# Strand, Helix and a Tryptophan: Reshaping a Nanobody Against an ABC Transporter Subunit

A tryptophan stands out on this target. It lies on a helix, close to a strand rich in isoleucine, with an arginine and a lysine nearby. A binder needs something flat and greasy to cover it, yet something polar to satisfy its charged neighbours.

The target is the periplasmic subunit of an ABC-type transporter from *Syntrophaceticus schinkii*; the sequence may be a single domain of it. The binder is a nanobody, numbered sequentially along the chain rather than by an antibody scheme. Everything below, structures and effects alike, is computed by a prediction model, not measured, and real binding may differ.

Target sequence: MIIKIASTSIPSGYEESEEAMKKKRSEIMSRPTWGKIDAVKSGKVYMLSSDIYTSPRAVVGIAYMAKWLHPELFQDVDPEAINKEFLEKFHGLELKGVWAYP

Starting nanobody: QVQLVESGGGVVQPGRSLRLSCAASGSTDDIFLEGWYRQAPGKQRELVASIFVRLGYTNYADSVKGRFTISRDNSKNTMYLQMNSLKPEDTAVYYCYAYLVYLDSEGYLVFPLYWGQGTQVTVSS

A model of the two together, with the target as the first chain:
Amino acid sequence: MIIKIASTSIPSGYEESEEAMKKKRSEIMSRPTWGKIDAVKSGKVYMLSSDIYTSPRAVVGIAYMAKWLHPELFQDVDPEAINKEFLEKFHGLELKGVWAYP
Amino acid sequence: QVQLVESGGGVVQPGRSLRLSCAASGSTDDIFLEGWYRQAPGKQRELVASIFVRLGYTNYADSVKGRFTISRDNSKNTMYLQMNSLKPEDTAVYYCYAYLVYLDSEGYLVFPLYWGQGTQVTVSS
């Protein structure tokens, strides 16, 4: 499994669309030397916003990582729903933007 | 670099309880997810339970829900598996595991996986 943190060169978060994450993931998936990597062959390549990887929102990023690592154990965990609750209750915002891809 | 040491395995009769411990040492601040696997003779390893170290969220395989409880004492870096109402089907070698997480210099997350040596649990009538 490959997880790339979207930081300064890969815009993400509340005001962003998924375009930058999608573009970076496509670039990773098409690298000539990476085509033999099991994660690339199986499509287990994910993008994660730095905004939910570091405190105070790290709980959302942790939920995404656990779901990706152990989907069978964490079937009842919905990282998008956790993020939605966080945005609504602590910031007064509706769920918007890109936080993980796909 | 983490070392995991299991203890608490043994031989018990059906319906009895055991408590497994997994003590972690080394770079324990980087541990994000811990849990237990088990492997019965001639079978593949199966996930039993997992715990998020910082959040305390727990998840269980269907075969152990309601009988087993995972917990962690973060001050001692020790994880526990309380196994109640043991059945012969629970007979296995139980392994603790830990996923660490860190960010490499190129912005990729790396998830090193560490295993304990295992502890035998035998439930015999």
């Amino acid at each position: 499994m490959i997880i790339k943190i979207a930081s300064t060169s890969i815009p993400s978060g509340y005001e962003e669309s998924e375009e930058a994450m999608k573009k970076k993931r496509s670039e990773i998936m098409s690298r000539p030397t990476w085509g033999k990597i099991d994660a690339v062959k199986s499509g287990k390549v994910y993008m994660l916003s730095s905004d939910i990887y570091t405190s105070p929102r790290a709980v959302v990023g942790i939920a995404y990582m656990a779901k990706w690592l152990h989907p069978e154990l964490f079937q009842d965990v919905d990282p998008e729903a956790i993020n939605k609750e966080f945005l609504e209750k602590f910031h007064g915002l509706e769920l918007k933007g890109v936080w993980a891809y796909p | 670099q983490v070392q995991l040491v299991e203890s608490g395995g043994g031989v018990v009769q059906p319906g009895r309880s055991l408590r497994l411990s997994c003590a972690a040492s080394g770079s324990t601040d980087d541990i994000f997810l811990e849990g237990w696997y088990r492997q019965a003779p001639g079978k593949q390893r199966e996930l039993v339970a997992s715990i998020f170290v910082r959040l305390g969220y727990t998840n269980y395989a269907d075969s152990v829900k309601g009988r087993f409880t995972i917990s962690r004492d973060n001050s001692k870096n020790t994880m526990y598996l309380q196994m109640n109402s043991l059945k012969p089907e629970d007979t296995a070698v139980y392994y603790c595991y830990a996923y660490l997480v860190y960010l490499d210099s190129e912005g990729y997350l790396v998830f090193p996986l560490y295993w304990g040596q295992g502890t035998q649990v035998t439930v015999s009538s």

The tryptophan is W34. In the starting model, the binder's Y108, in CDR3, packs on target residues I2, K4 and W34 and hydrogen-bonds to R31. Next to it, binder residues G107 and L109 pair backbone to backbone with the target strand at I5 and I3. CDR1 and CDR2 cover a target helix running from V59 to L73, and the loop beyond it that holds F74.

Each mutant is built on the running best and compared with it.

## F32→Y / V101→P / Y108→N

The triple mutant is predicted to destabilize the complex, so the starting design remains the running best. Before the change, F32 in CDR1 packs on the target's L69, V101 in CDR3 only grazes Y53 and M65, and Y108 covers W34. The model finds no reliable placement for the mutant. Asparagine has no aromatic ring to lay on W34, which may contribute, but three substitutions arrive together and none can be blamed alone.

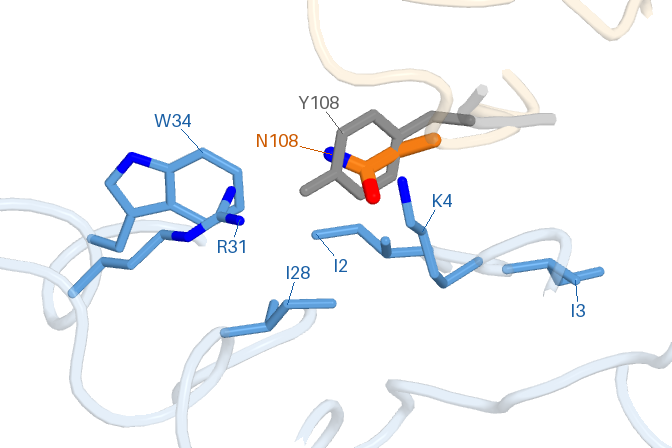
Close-up of Y108→N near target residues I2, K4, R31 and W34, with the old side chain gray, the new one orange and the target blue. Here and below, any dashes link polar atoms that lie close in one sampled model; the description keeps to bonds found in a majority of the models.

## Y108→R

This single substitution, too, is predicted to destabilize the complex, and it is not kept. Y108 is the residue that packs on I2, K4 and W34 and bonds to R31. With arginine there, the model no longer settles on a trustworthy pose. A likely reason is charge: the new side chain is positive, and so are K4 and R31.

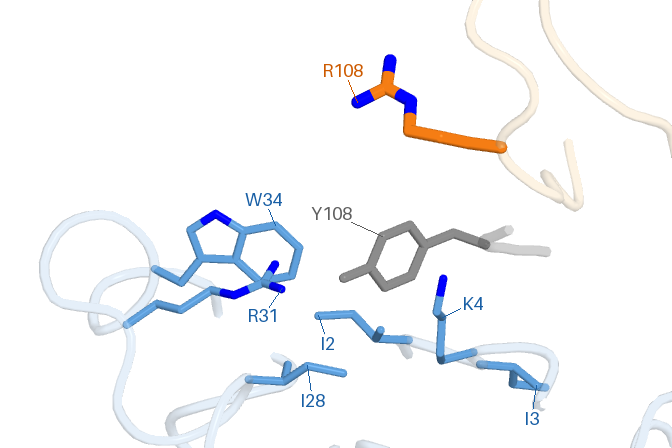
Close-up of Y108→R, laid onto the earlier design's pose, beside target residues K4, R31 and W34.

## G107→Q

The mutant is predicted to leave stability essentially unchanged, and the running best stays as it is. G107, in CDR3, pairs through its backbone with the target's I5. Glutamine keeps that pairing and adds a hydrogen bond to S7 in the neighbouring loop. The extra bond brings no predicted gain, perhaps because a polar side chain gives up contacts with water to make it.

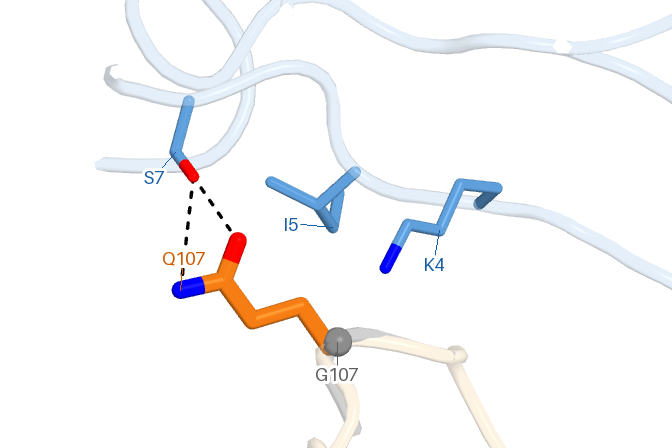
Close-up of G107→Q near target residues K4, I5 and S7.

## L55→V

No real shift in stability is predicted for this mutant, and it is not carried forward. L55, in CDR2, packs on V59 and I62 of the target helix. The shorter valine merely brushes I62. That so much contact can go at so little predicted cost suggests that this position contributes modestly.

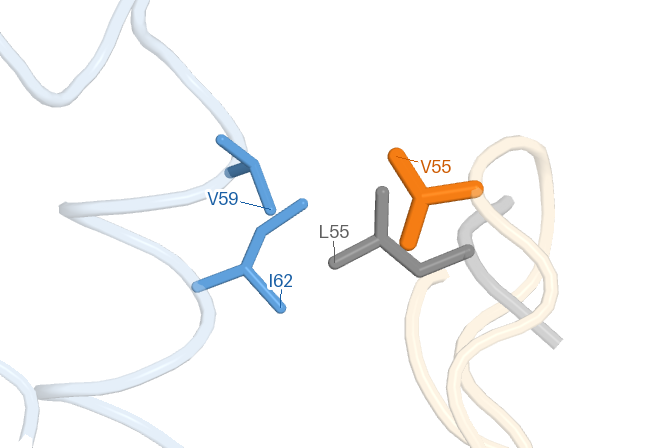
Close-up of L55→V near target residues V59 and I62.

## E106→D

The substitution is predicted to be neutral, and the running best stands. E106, in CDR3, meets the target through its backbone, which hydrogen-bonds to K4. Aspartate has the same charge on a shorter side chain, and the backbone bond persists. Since the side chain makes no listed contact, trimming it would be expected to matter little.

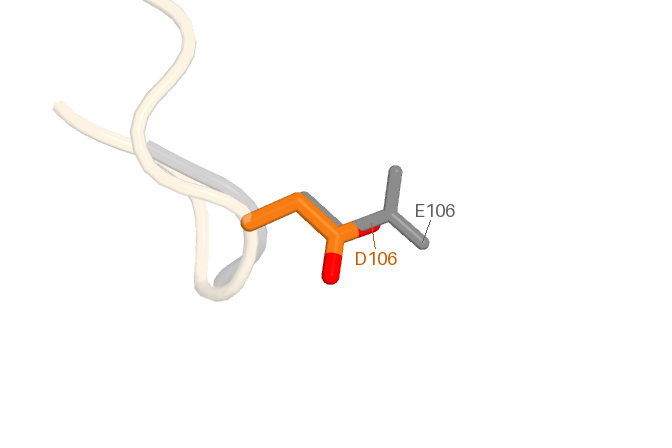
Close-up of E106→D, with no target residue close enough to be drawn.

## L109→P

This mutant is predicted to destabilize the complex and is set aside. L109 is central to CDR3: its backbone pairs with I3 of the target strand, while its side chain packs on I3, I5, Y53 and M65. With proline, the model offers no dependable pose. Proline is rigid and lacks the backbone N–H of other residues, so it probably suits a strand-pairing position poorly.

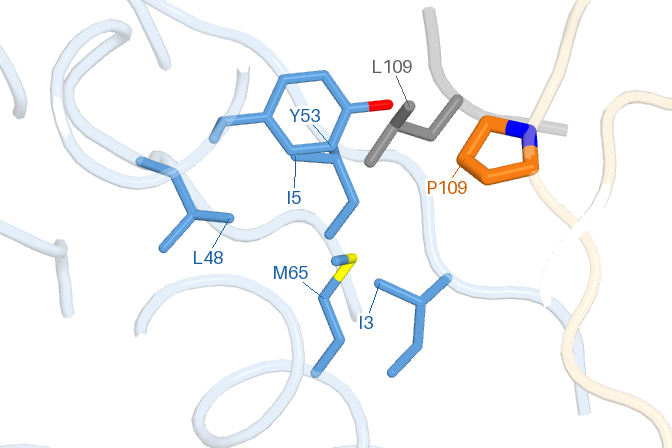
Close-up of L109→P near target residues I3, I5, Y53 and M65.

## L55→R / F111→Y

Together these substitutions are predicted to destabilize the complex, and neither is kept. L55 packs on V59 and I62; F111, at the far end of CDR3's contact stretch, packs on M1, I3, M65 and L69. The model cannot place the mutant with confidence. Both changes bring polarity to greasy surroundings, a plausible problem, though the pair doesn't show which one matters.

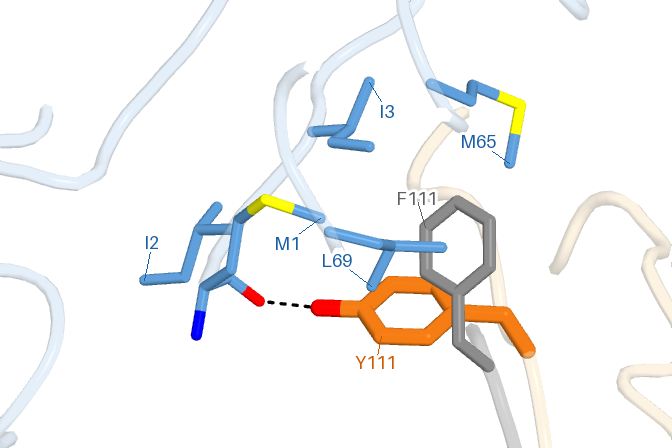
Close-up of F111→Y near target residues M1, I3, M65 and L69.

## L55→T

On its own, this substitution is predicted to have about no effect on stability, so the running best is unchanged. Where leucine packs on V59 and I62, threonine makes only light contact with both. Like valine before it, threonine is smaller than leucine, and the position again seems tolerant of the loss.

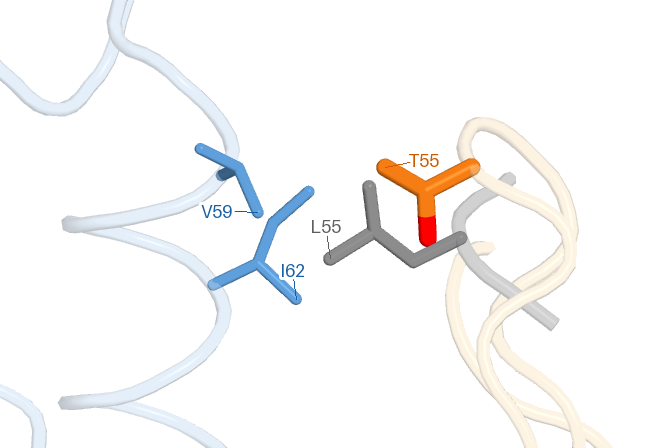
Close-up of L55→T near target residues V59 and I62.

## F32→L / L55→T / V110→P

The triple mutant is predicted to destabilize the complex and goes no further. F32 packs on L69, L55 on V59 and I62, and V110, in CDR3, has no steady target contact. No reliable pose emerges for the mutant. L55→T is neutral alone, so suspicion shifts to the other two or to the combination; a proline beside L109 may disturb the strand pairing.

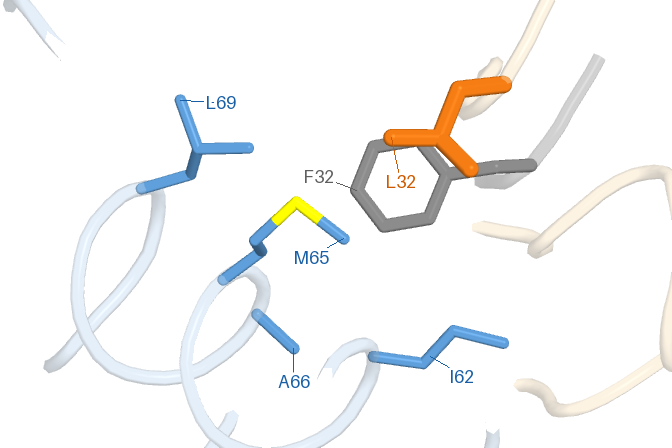
Close-up of F32→L near target residues I62, M65, A66 and L69.

## L103→S / G107→D

This pair is predicted to stabilize the complex and becomes the new running best. In CDR3, L103 packs on I5, and its serine replacement only skims Y53. D107 keeps the backbone pairing with I5, packs on that residue too, and hydrogen-bonds to S7. Glutamine at 107 also reached S7 without a gain, so that bond alone is a poor explanation. Aspartate's negative charge near K4 may help, but the two substitutions are not separated.

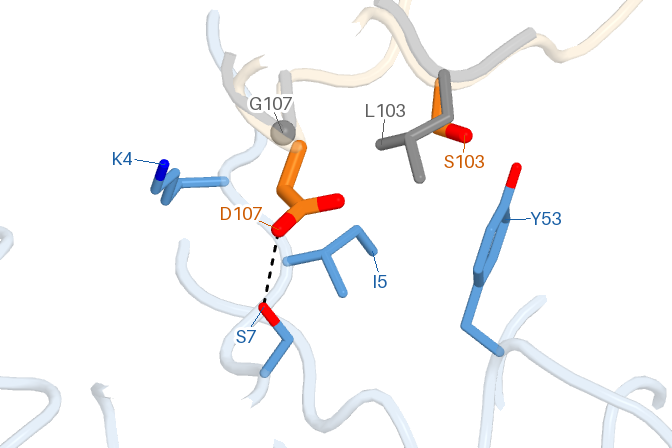
Close-up of G107→D and L103→S near target residues K4, I5, S7 and Y53.

## L55→F / E106→Y / Y108→M

Built on the S103/D107 design, this triple mutant is predicted to strongly destabilize the complex and is dropped. L55 now packs on V59, E106 still bonds to K4 through its backbone, and Y108 covers I2, K4, I28 and W34 while bonding to R31. The model gives no firm pose for the replacements. Methionine is greasy but can't replace tyrosine's ring or hydroxyl, a possible factor among three changes.

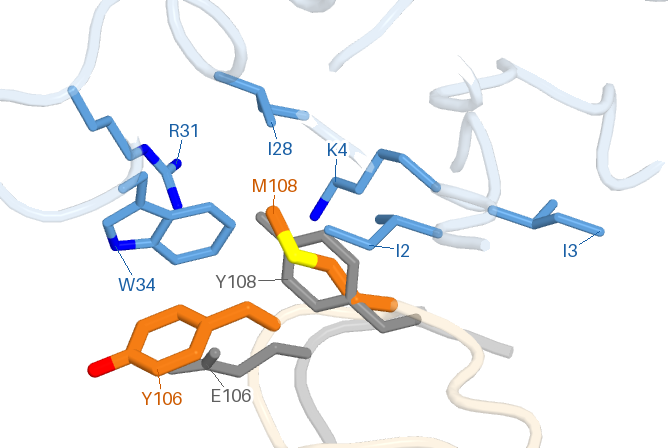
Close-up of Y108→M and E106→Y near target residues I2, K4, R31 and W34.

## F52→L

The single substitution is predicted to strongly stabilize the complex, and L52 joins the running best. F52, in CDR2, packs on I62, A66 and F74. Leucine keeps A66 and F74 but gives up I62, which the binder's R54 now covers; F32 gains M65, while F111 loses L69. The smaller side chain may simply let its neighbours fit better.

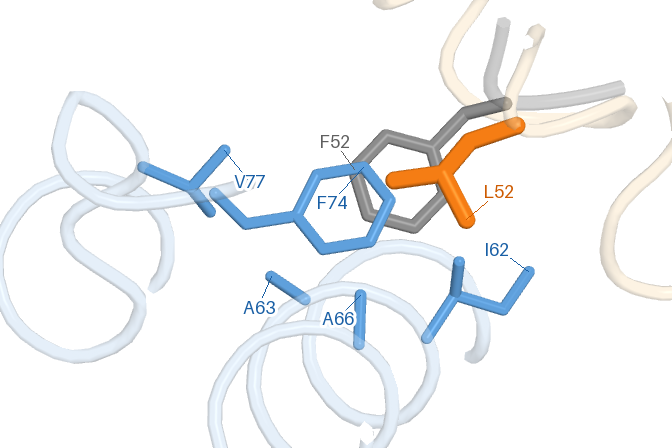
Close-up of F52→L near target residues I62, A66 and F74.

## L52→I / Y99→F

This double mutant is predicted to destabilize the complex, so L52 and Y99 stay. Isoleucine packs on A66 and F74 just as leucine does. In CDR3, Y99 lightly touches H70, whereas F99 packs on L69. On paper nothing important is lost, so the contacts do not explain the result, and the pair leaves the cause open.

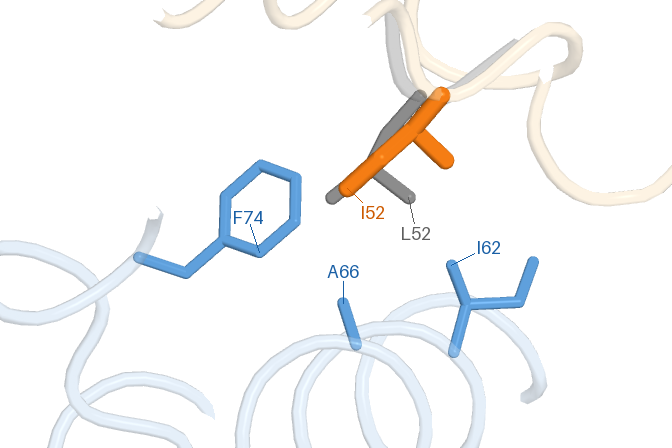
Close-up of L52→I near target residues I62, A66 and F74.

## L33→N / R54→L / F111→W

The combination is predicted to destabilize the complex and is rejected. L33, in CDR1, packs on F74, but N33 scarcely reaches it. L54 still packs on I62, as R54 does. W111 holds M1 and I3 and trades M65 for L69, while F32 loses A66. Polar asparagine is a poor match for F74's greasy ring, a reasonable suspicion that this triple mutant can't confirm.

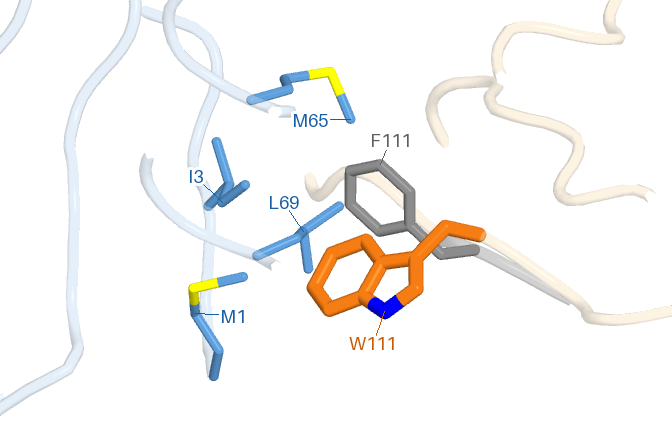
Close-up of F111→W near target residues M1, I3, M65 and L69.

## F32→D

Alone, this substitution is predicted to destabilize the complex, and F32 is retained. The phenylalanine packs on I62, M65 and A66; aspartate keeps only I62. Elsewhere, L47 gains H70 while S50 and N59 gain F74, but R54 loses I62 and D107 loses its packing on K4. Putting a charge in place of a greasy ring on this hydrophobic helix face is the probable cost.

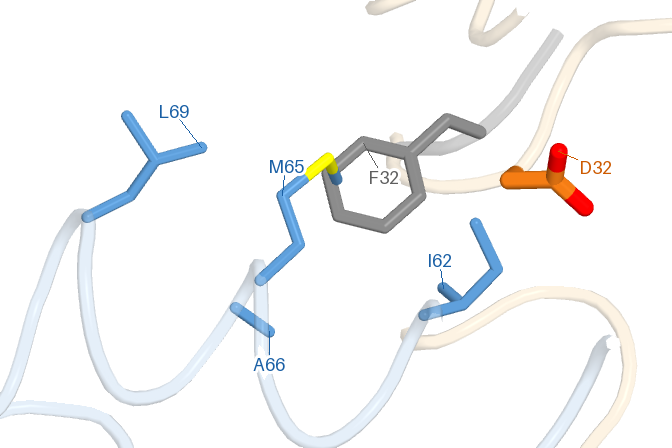
Close-up of F32→D near target residues I62, M65, A66 and L69.

## F32→D / L55→T / Y99→Q

This triple mutant is predicted to stabilize the complex and becomes the new running best. D32 barely touches I62, and T55 packs on I62 but no longer on A63. Q99 gains a hydrogen bond to H70, where Y99 made only slight contact. L33 moves from F74 to H70, L52 gains I62, and F111 exchanges M65 for L69. Because F32→D is unfavorable alone in the same background, the benefit must come from its partners or from the combination. The polar match between Q99 and H70 is a candidate, not a proven cause.

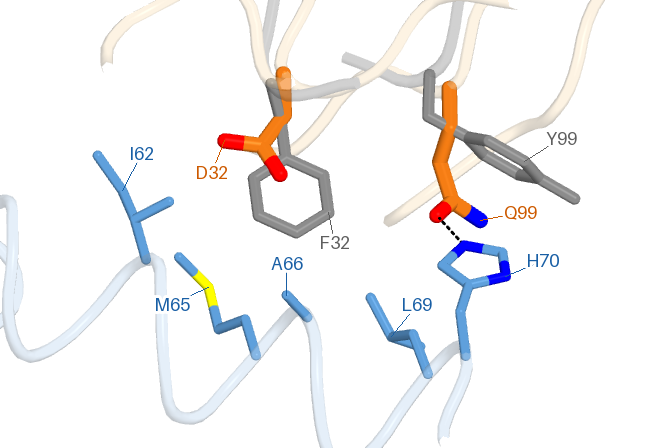
Close-up of F32→D and Y99→Q near target residues I62, M65, A66 and H70.

## L52→V / L109→S

The double mutant is predicted to strongly destabilize the complex, and both leucines stay. L52 packs on I62, A66 and F74; L109 pairs with I3 and packs on I3, I5, Y53 and M65. The mutant has no credible modelled pose. Both replacements are smaller, and serine is polar as well, so greasy contact is probably lost, though the two effects cannot be divided.

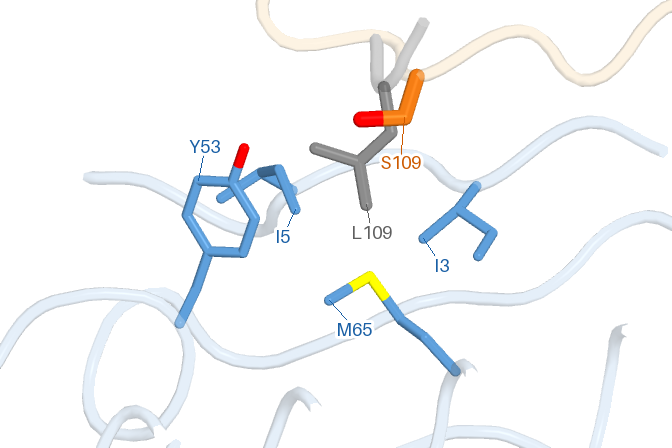
Close-up of L109→S near target residues I3, I5, Y53 and M65.

## Y108→E

This substitution is predicted to destabilize the complex, so Y108 remains. Glutamate only lightly touches I2, I3 and K4. The packing on W34 and the hydrogen bond to R31 are gone, and N59 loses L73. A negative charge might seem welcome beside K4 and R31, but it apparently doesn't make up for the missing aromatic ring.

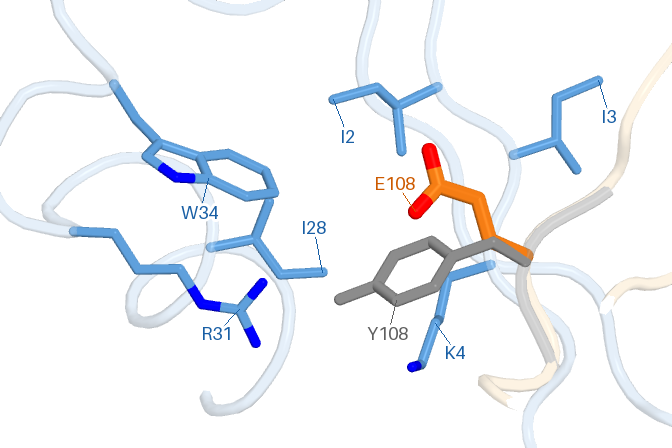
Close-up of Y108→E near target residues I2, K4, R31 and W34.

## The overall best

The best design overall is the F32→D / L55→T / Y99→Q mutant. Relative to the start it carries F32→D, F52→L, L55→T, Y99→Q, L103→S and G107→D, and it is predicted to be far more stable in complex than the starting design.

Final nanobody: QVQLVESGGGVVQPGRSLRLSCAASGSTDDIDLEGWYRQAPGKQRELVASILVRTGYTNYADSVKGRFTISRDNSKNTMYLQMNSLKPEDTAVYYCYAQLVYSDSEDYLVFPLYWGQGTQVTVSS

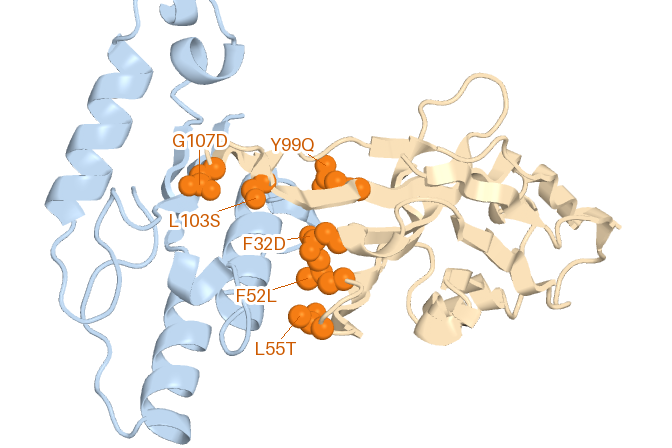
The whole final complex, with the target pale blue, the nanobody pale orange and the side chains that differ from the start as orange spheres.

## What this target wants from a binder

The predictions favor a CDR3 that pairs with the target strand and caps it with an aromatic residue. Position 108 is best left as tyrosine: arginine and glutamate each fail alone, and asparagine and methionine appear only in failing combinations. Its ring suits W34, and its hydrogen bond suits R31.

Position 109 calls for leucine, greasy enough for I3, I5, Y53 and M65. Proline fails there alone, and serine fails alongside another change. Prolines at 101 and 110 also appear only in losing mutants, so proline in this loop looks risky.

At 107, aspartate is favored, with the caveat that it arrived with L103→S; glutamine is neutral. At 106 the backbone makes the contact, and aspartate serves as well as glutamate.

Against the helix and F74, position 52 favors leucine, clearly over phenylalanine; isoleucine and valine are less certain, having been tried only in pairs. Position 55 tolerates small side chains such as valine and threonine. Position 32 is context-dependent: aspartate hurts alone but belongs to the best design. Glutamine at 99, bonded to H70, is promising but untested by itself. Position 111 is aromatic in every version, and phenylalanine remains the safest choice, since tyrosine and tryptophan appear only in losing combinations.

Above all, the predictions advise against giving up the tyrosine over W34 or the leucine in the strand's greasy pocket.